The target was the putative helix-turn-helix domain-containing transposase protein from Lactobacillus.

Target sequence: MLKGIKLRLYPNRTQQNQLEQIFGNDRFVWNQMLAMMNERYQNNKALPFLGKFKLNYLLKPLKKEYPFLKNSDSSSLQVVNEFLTQSWKNFFQDKSGQIGKPRFHSRKYLKKSYTGKSTIRITGKRYLKIPKLGYVKTSKTGVLQKKYSRHRHLVNY

Starting minibinder sequence: MIDKNLSKFEIELYIHQLRVFGGGHSPAKVEAIYEAMKANKEKISPEDKKILKELSEELYPQFLELV

The two are predicted to dock like this:
């Protein structure tokens, strides 16, 4: 069982640049997968719902076509598919009509959160080891000792 | 409209999309993909030809021509 832990990050300038690239990659993958899912839905609404694991099969060829995506950790891109498919599921299950279909993200869409799975380690009192970023400083209120190695981390900067 | 000059990576992406979507493309879209791949037949890897053979047997017979 995975638990969510929310931590605030204080990245250095290099890490900030890497995070901005990662967020841009997340936006790109979201929009690519959404465009494909929209086409599928418009063509045949009777087809079975595509879950996140089906979309994850597309990440390998997508990274080959768009090599800048290799700057992101694989689990980070898989979280994009998880959020996107959940947004579609919420739309289909909402009988009230209040939840809309997921929308494309513009360049001014500001994602400020990185979600990691078991690939993030807590080290010391004030640091996380994050794939591709190295050791990133956290606040004291967000610092946890290494007692839950399999936590999902939602981190902000 | 699909560009008839595809890279090998664009071809791979289309082939995997066809499989994942399990018949979720319009017939016109599938035909456009087929024609673009036919124009770039030499760029299709042996691994991707295996996927095309499965697709030809299950959903889209025209892809057998590219195997």
């Amino acid at each position: 069982m995975l638990k969510g832990i929310k931590l605030r990050l204080y990245p250095n300038r290099t890490q900030q640049n890497q995070l901005e690239q990662i967020f841009g990659n997340d936006r790109f993958v979201w929009n690519q997968m959404l465009a494909m899912m929209n086409e599928r839905y418009q063509n045949n609404k009777a087809l079975p719902f595509l879950g996140k694991f089906k979309l994850n099969y597309l990440l390998k060829p997508l990274k080959k076509e768009y090599p800048f995506l290799k700057n992101s950790d694989s689990s980070s891109l898989q979280v994009v598919n998880e959020f996107l498919t959940q947004s579609w599921k919420n739309f289909f299950q909402d009988k009230s009509g209040q939840i809309g279909k997921p929308r494309f993200h513009s360049r001014k869409y500001l994602k400020k959160s990185y979600t990691g799975k078991s690939t993030i380690r807590i080290t010391g009192k004030r640091y996380l080891k994050i794939p591709k970023l190295g050791y990133v400083k956290t606040s004291k209120t967000g610092v946890l000792q290494k007692k839950y190695s399999r936590h999902r981390h939602l981190v902000n900067y | 409209m699909i560009d008839k000059n595809l890279s090998k990576f664009e071809i791979e992406l289309y082939i995997h999309q066809l499989r994942v979507f399990g018949g979720g493309h319009s017939p016109a879209k599938v035909e456009a993909i087929y024609e673009a791949m036919k124009a770039n037949k030499e760029k299709i890897s042996p691994e991707d030809k295996k996927i095309l053979k499965e697709l030809s047997e299950e959903l889209y017979p025209q892809f057998l021509e590219l195997v």

All structures and binding outcomes described here were predicted by computation, and none was measured in an experiment.

## Variant 1: R19K

The change R19K, in the binder's first helix, was predicted to improve binding greatly. Arg19 had made no consistent contact with the target, whereas Lys19 lay against target Tyr57. Binder His16 also gained contact with Tyr57 and binder Phe21 with target Glu39, although binder Val20 and Phe21 drew away from target Lys54 and Leu50, respectively. Since the positive charge was conserved, the gain probably came from shape, with the slimmer lysine fitting better against the aromatic ring. This variant became the reference, the design against which the next was judged.

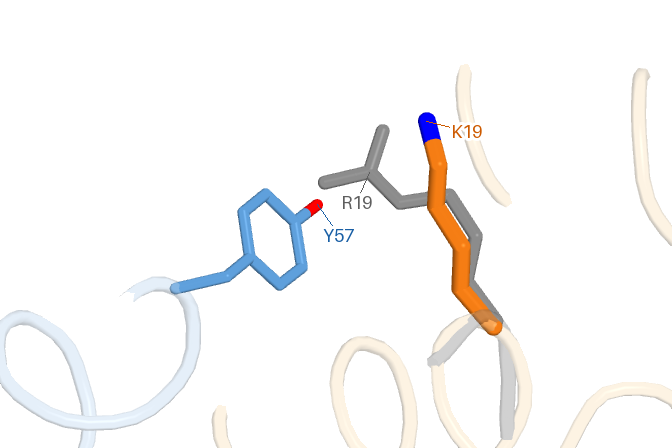
Close-up of R19K, with the old side chain in gray, the new one in orange and target Tyr57 in blue. Dashes in these pictures mark polar contacts in a single prediction; only those that persist from model to model count as bonds in the text.

## Variant 2: S7K

S7K, in the loop before the first helix, was predicted to impair binding severely. Binder Ser7 had formed a hydrogen bond with target Glu65, and with lysine in its place the binder could not be positioned reliably. A positive charge might seem a natural partner for glutamate, but a long, flexible side chain may have been unable to reproduce the close approach of the serine hydroxyl. Ser7 was kept.

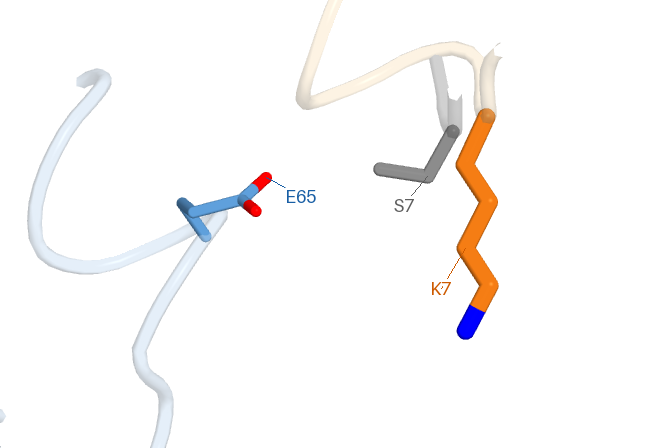
The S7K change, shown with target Glu65.

## Variant 3: G22W

Placing tryptophan in the loop after the first helix, G22W, was predicted to impair binding. Binder Gly22 had only grazed target Leu47, and the much larger Trp22 did no more, so the contacts did not explain the loss. Glycine permits backbone angles that other residues adopt poorly, and the loop may have needed that freedom. The reference stood.

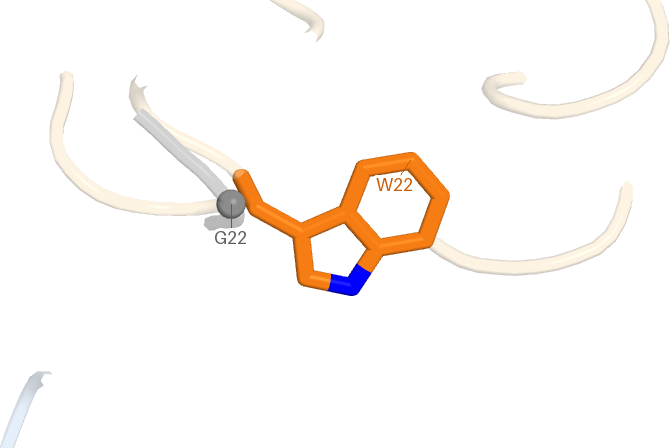
The G22W change, with no target residue near enough to be drawn.

## Variant 4: S26R

Binding was predicted to be greatly impaired by S26R. In the reference, the binder's loop residue Ser26 made only marginal contact with target Asn43. The arginine variant gave no dependable model of the complex, so its contacts could not be read. The length or positive charge of arginine may have been hard to accommodate at this edge of the interface. The change was dropped.

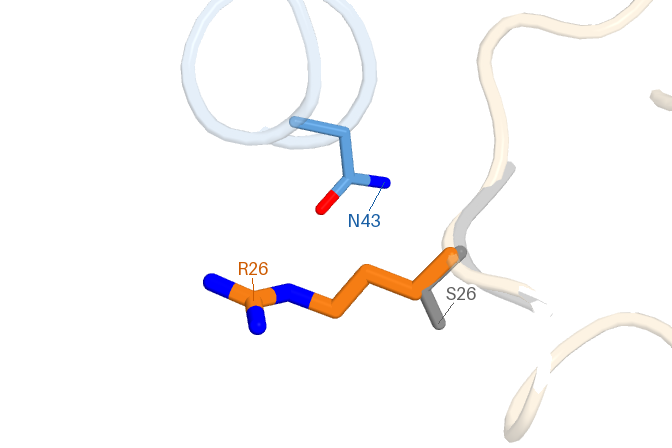
S26R near target Asn43, with the variant superimposed on the pose of the reference.

## Variant 5: S7D

An acidic replacement in the binder's opening loop, S7D, was predicted to impair binding. The hydrogen bond from Ser7 to target Glu65 disappeared, and Asp7 brought a negative charge close to that carboxylate. Repulsion probably contributed, but lysine had also fared poorly here. Together, the two variants suggested a preference for a small, neutral hydrogen-bond donor, and serine remained in place.

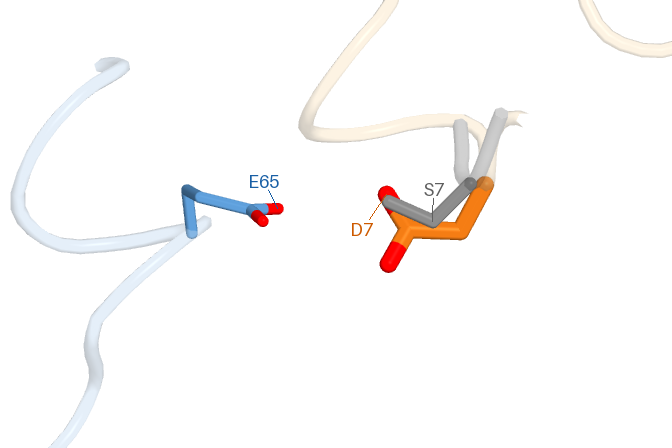
The S7D change beside target Glu65.

## Variant 6: F9N

F9N, near the start of the first helix, was predicted to improve binding. Binder Phe9 had rested against target Lys64 and Glu65. Asn9 preserved both contacts and added a hydrogen bond to the backbone of Lys64, although binder Glu12 lost its packing against that lysine. A compact polar side chain plausibly suited these two charged neighbours better than a hydrophobic ring did. The variant, carrying R19K and F9N, became the reference.

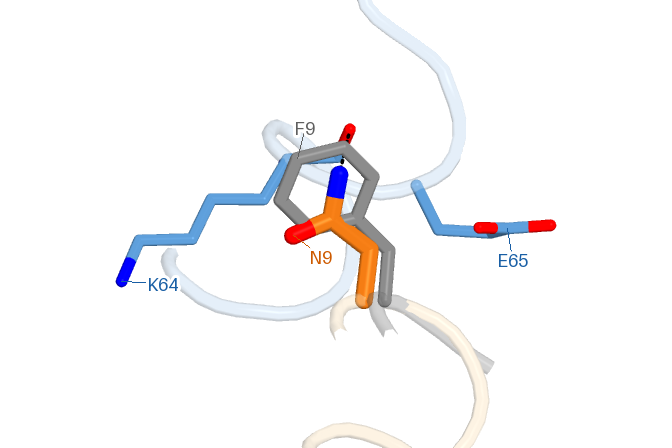
The F9N change with target Lys64 and Glu65.

## Variant 7: H25N

The loop change H25N was predicted to impair binding. Binder His25 had lightly brushed target Glu39 and Asn43, while Asn25 brushed only Asn43. Elsewhere, binder Glu12 regained its packing against target Lys64. Losing the approach to Glu39 may have mattered, but such faint contacts offered little explanation. His25 was retained.

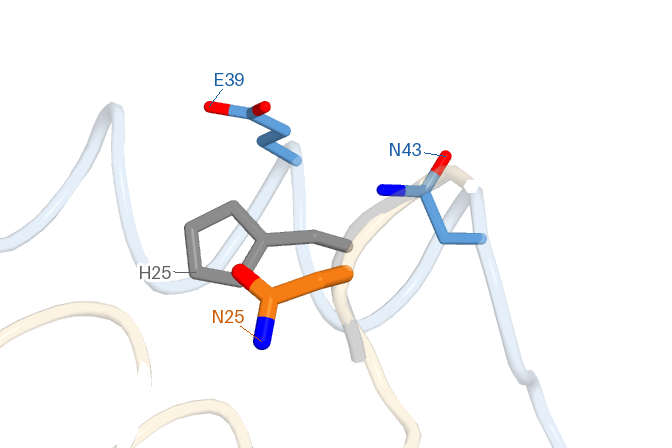
The H25N change, shown with target Glu39 and Asn43.

## Variant 8: H16R

H16R, in the middle of the first helix, was predicted to impair binding. Binder His16 had been hydrogen bonded to target Tyr57 and had nestled against both Tyr57 and Pro61. Arg16 still touched both and formed a hydrogen bond to the backbone of Tyr57, but it carried a positive charge close to target Lys60. Binder Leu13 also lost contact with target Glu65. Repulsion from Lys60 was a likely cost, and the reference was unchanged.

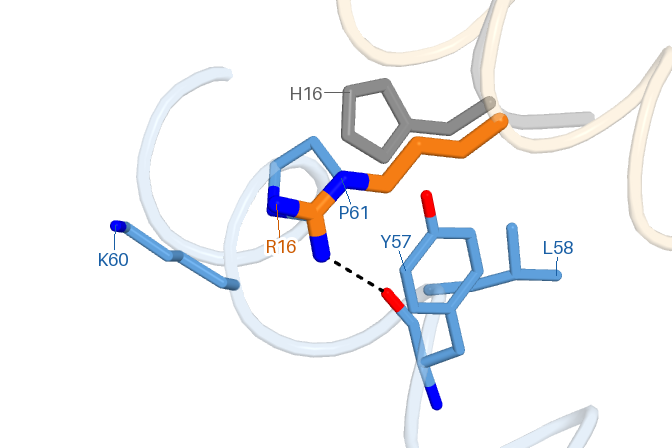
The H16R change among target Tyr57, Leu58, Lys60 and Pro61.

## Variant 9: F21W

Enlarging the aromatic residue at the end of the first helix, F21W, was predicted to impair binding sharply. Binder Phe21 had sat against target Met36, Glu39 and Arg40, with a backbone hydrogen bond to Arg40. Trp21 kept most of this arrangement but exchanged Glu39 for target Leu58, while binder Glu12 regained packing against target Lys64. These modest shifts hardly accounted for so large a loss, though the bulkier indole may have fitted the site poorly. Phe21 stayed.

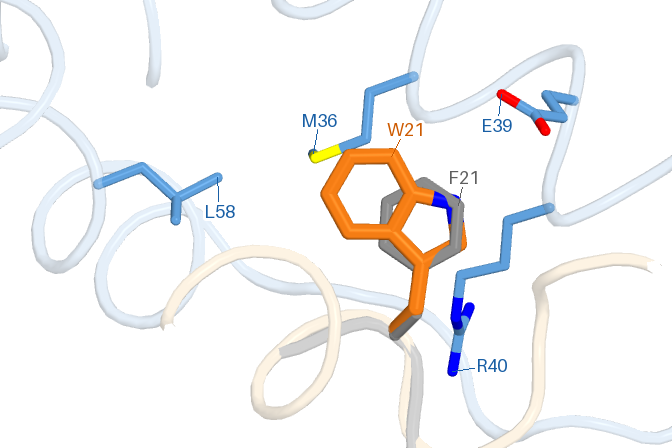
The F21W change with target Met36, Glu39, Arg40 and Leu58.

## Variant 10: H16T

A shorter side chain in the first helix, H16T, was predicted to impair binding. Binder Thr16 maintained the histidine's contacts with target Tyr57 and Pro61 and added one with Leu58, but it lacked the hydrogen bond to Tyr57. That bond was one possible cause, though this variant alone could not establish it. Threonine also branches close to the backbone, which tends to be unfavorable in a helix. The change was not carried forward.

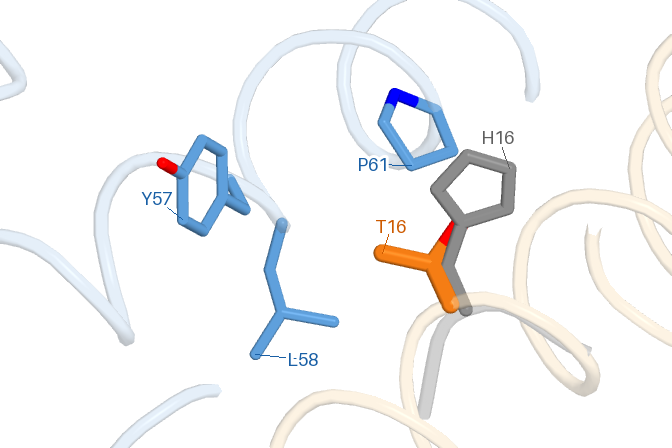
The H16T change beside target Tyr57, Leu58 and Pro61.

## Variant 11: H16S

H16S was predicted to leave binding essentially unchanged. Binder Ser16 touched only target Tyr57, giving up both the hydrogen bond to it and the contact with Pro61, while binder Glu12 regained packing against target Lys64. The histidine's hydrogen bond therefore appeared dispensable. Arginine and threonine had more probably suffered from what they introduced, such as charge or branching, than from what they removed. With no gain from serine, the reference kept His16.

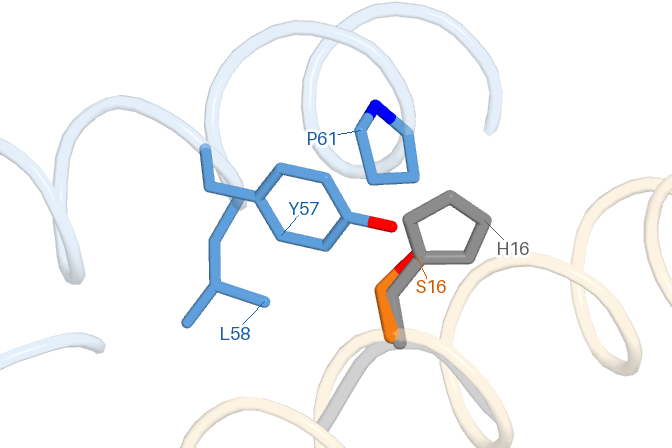
The H16S change beside target Tyr57, Leu58 and Pro61.

## Variant 12: K29L

In the second helix, K29L was predicted to impair binding severely. Binder Lys29 had formed a salt bridge with target Glu39, an interaction that uncharged leucine cannot supply. No trustworthy arrangement of the complex emerged for the variant. The result suggested that this charge pair helped to anchor the second helix, and Lys29 was kept.

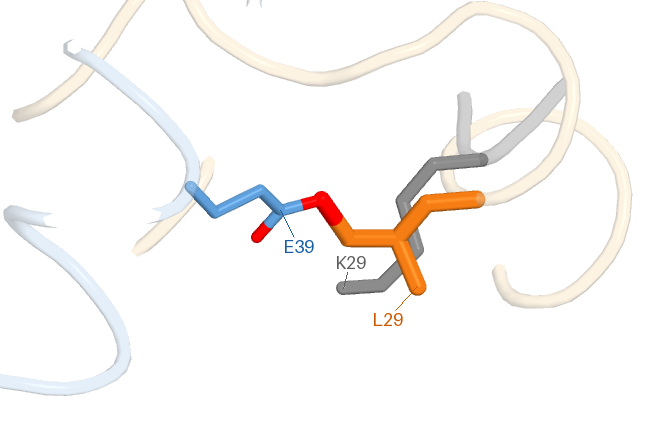
The K29L change, shown with target Glu39.

## Variant 13: N9S

Predicted binding was about the same after N9S. Like the asparagine, binder Ser9 lay against target Lys64 and Glu65, but its hydrogen bond went to Glu65 instead of the Lys64 backbone. Binder Glu12 again recovered its packing against Lys64. This end of the first helix seemed to accept either small polar residue without requiring one particular hydrogen bond. Asn9 remained in the reference.

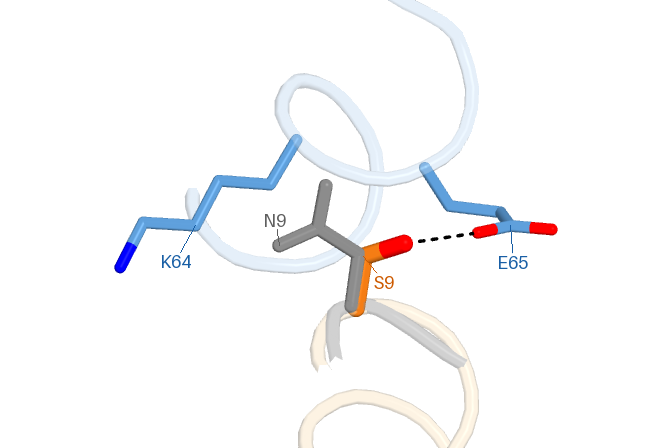
The N9S change with target Lys64 and Glu65.

## Variant 14: E10R

The charge reversal E10R, in the first helix, was predicted to improve binding. Binder Glu10 had pressed against target Glu65, placing two negative charges together. Arg10 kept the contact, formed a salt bridge and a backbone hydrogen bond with Glu65, and made a further hydrogen bond to target Tyr66. In addition, binder Glu12 settled against target Lys64, and binder Gln17 against target Leu58. Relief of the charge conflict was a likely source of the gain. E10R joined R19K and F9N in the new reference.

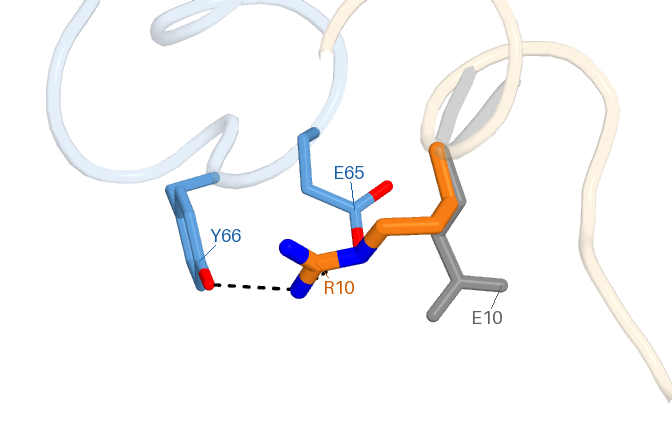
The E10R change with target Glu65 and Tyr66.

## Variant 15: H25T

H25T was predicted to have little effect on binding. Binder Thr25 skimmed target Glu39 and Asn43, as the histidine had. Elsewhere, binder Val20 and Phe21 gained contact with target Lys54 and Leu50, respectively, while binder His16 and Lys19 parted from target Tyr57 and binder Gln17 from target Leu58. These shifts may have offset one another. Unlike asparagine, threonine stayed within reach of Glu39, a possible but tenuous reason for its being tolerated. The reference kept His25.

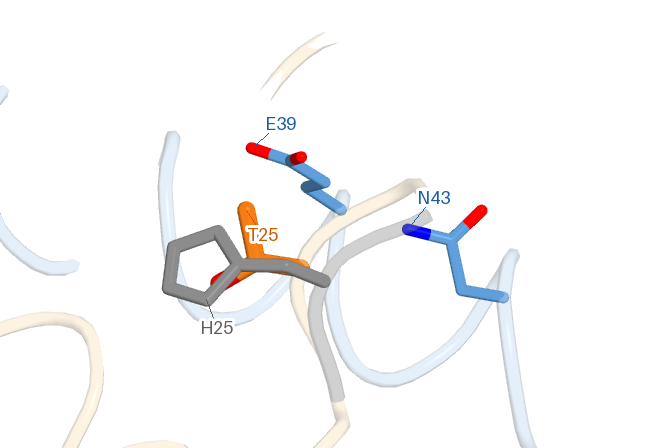
The H25T change near target Glu39 and Asn43.

## Variant 16: R10K

Exchanging one basic residue for another, R10K, was predicted neither to improve nor to impair binding appreciably. Binder Lys10 retained the packing and backbone hydrogen bond with target Glu65, but it lacked the salt bridge and the hydrogen bond to target Tyr66. The advantage over glutamate thus probably lay in replacing a negative charge with a positive one near Glu65, more than in the specific bonds of arginine. Arg10 was retained.

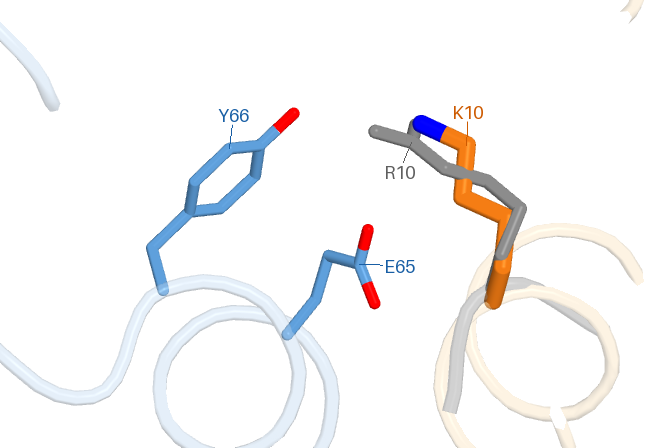
The R10K change with target Glu65 and Tyr66.

## Variant 17: S26L

With S26L, predicted binding stayed level. Where binder Ser26 had scarcely reached target Asn43, Leu26 leaned against it and made a backbone hydrogen bond to target Glu39. Binder Val20 traded target Leu50 for Lys54. Binder Phe21 gained target Met37 and Leu50, but lost its contact with Glu39 and its backbone hydrogen bond to Arg40. Because the loop accepted leucine, added bulk alone was unlikely to explain the earlier result with arginine. The reference kept Ser26.

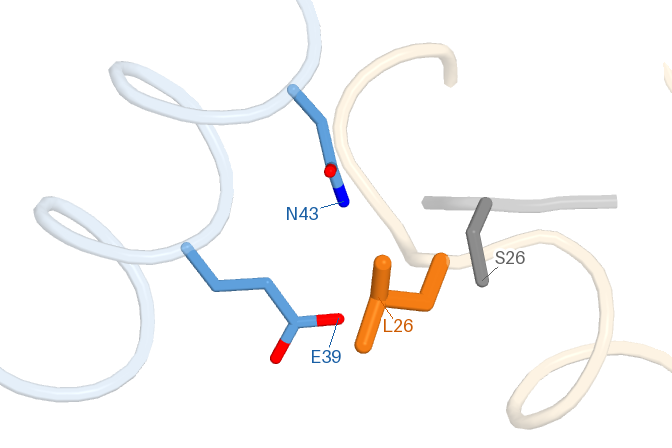
The S26L change near target Glu39 and Asn43.

## Variant 18: E12R

The charge reversal E12R, in the first helix, was predicted to leave binding much as it was. Binder Glu12 had touched target Pro61 and Lys64 and formed a salt bridge with the latter. Arg12 lost these interactions and put a positive charge near the lysine. The contacts did not explain why this carried no clear penalty, although salt bridges exposed to water often contribute little. The change was not adopted.

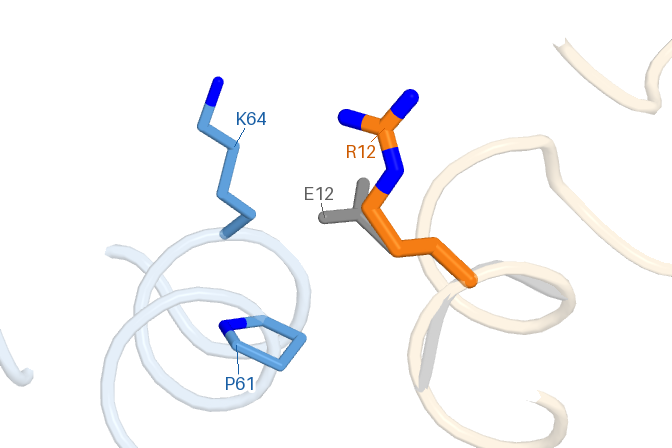
The E12R change with target Pro61 and Lys64.

## The resulting design

The best design overall was variant 14, which combined R19K, F9N and E10R. It was predicted to bind far better than the starting design, and its interface was modelled with confidence.

Final sequence: MIDKNLSKNRIELYIHQLKVFGGGHSPAKVEAIYEAMKANKEKISPEDKKILKELSEELYPQFLELV

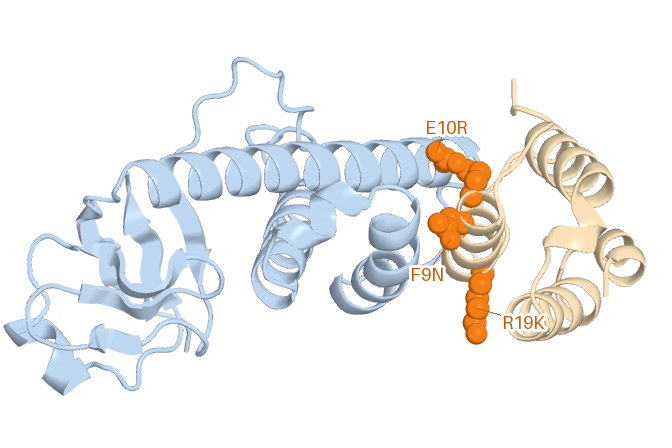
The whole final complex, with the target in pale blue, the binder in pale orange and the side chains that differ from the start as orange spheres.

In the models, the binder's first helix carried most of the interface. Leu13 lay against target Pro61, Leu62 and Glu65, Gln17 against target Met36 and Leu58, and Val20 against target Leu50, Tyr57 and Leu58. In the following loop, binder Gly24 made a backbone hydrogen bond to target Asn43. These four positions were never varied, so their preferences remained untested.

Around target Lys64 and Glu65, the predictions favored a binder with serine at position 7, a small polar residue at 9 and a basic residue at 10. Beside target Tyr57, they favored histidine or serine at binder position 16 and lysine over arginine at 19. Around target Glu39, they favored keeping the phenyl ring of binder Phe21 and the positive charge of binder Lys29. There was more latitude at binder position 12 (glutamate or arginine), 25 (histidine or threonine) and 26 (serine or leucine).

The predictions weighed against aspartate at binder position 7, phenylalanine at 9, glutamate at 10, arginine or threonine at 16, tryptophan at 22 and asparagine at 25. They weighed most heavily against lysine at 7, arginine at 19 or 26, tryptophan at 21 and leucine at 29.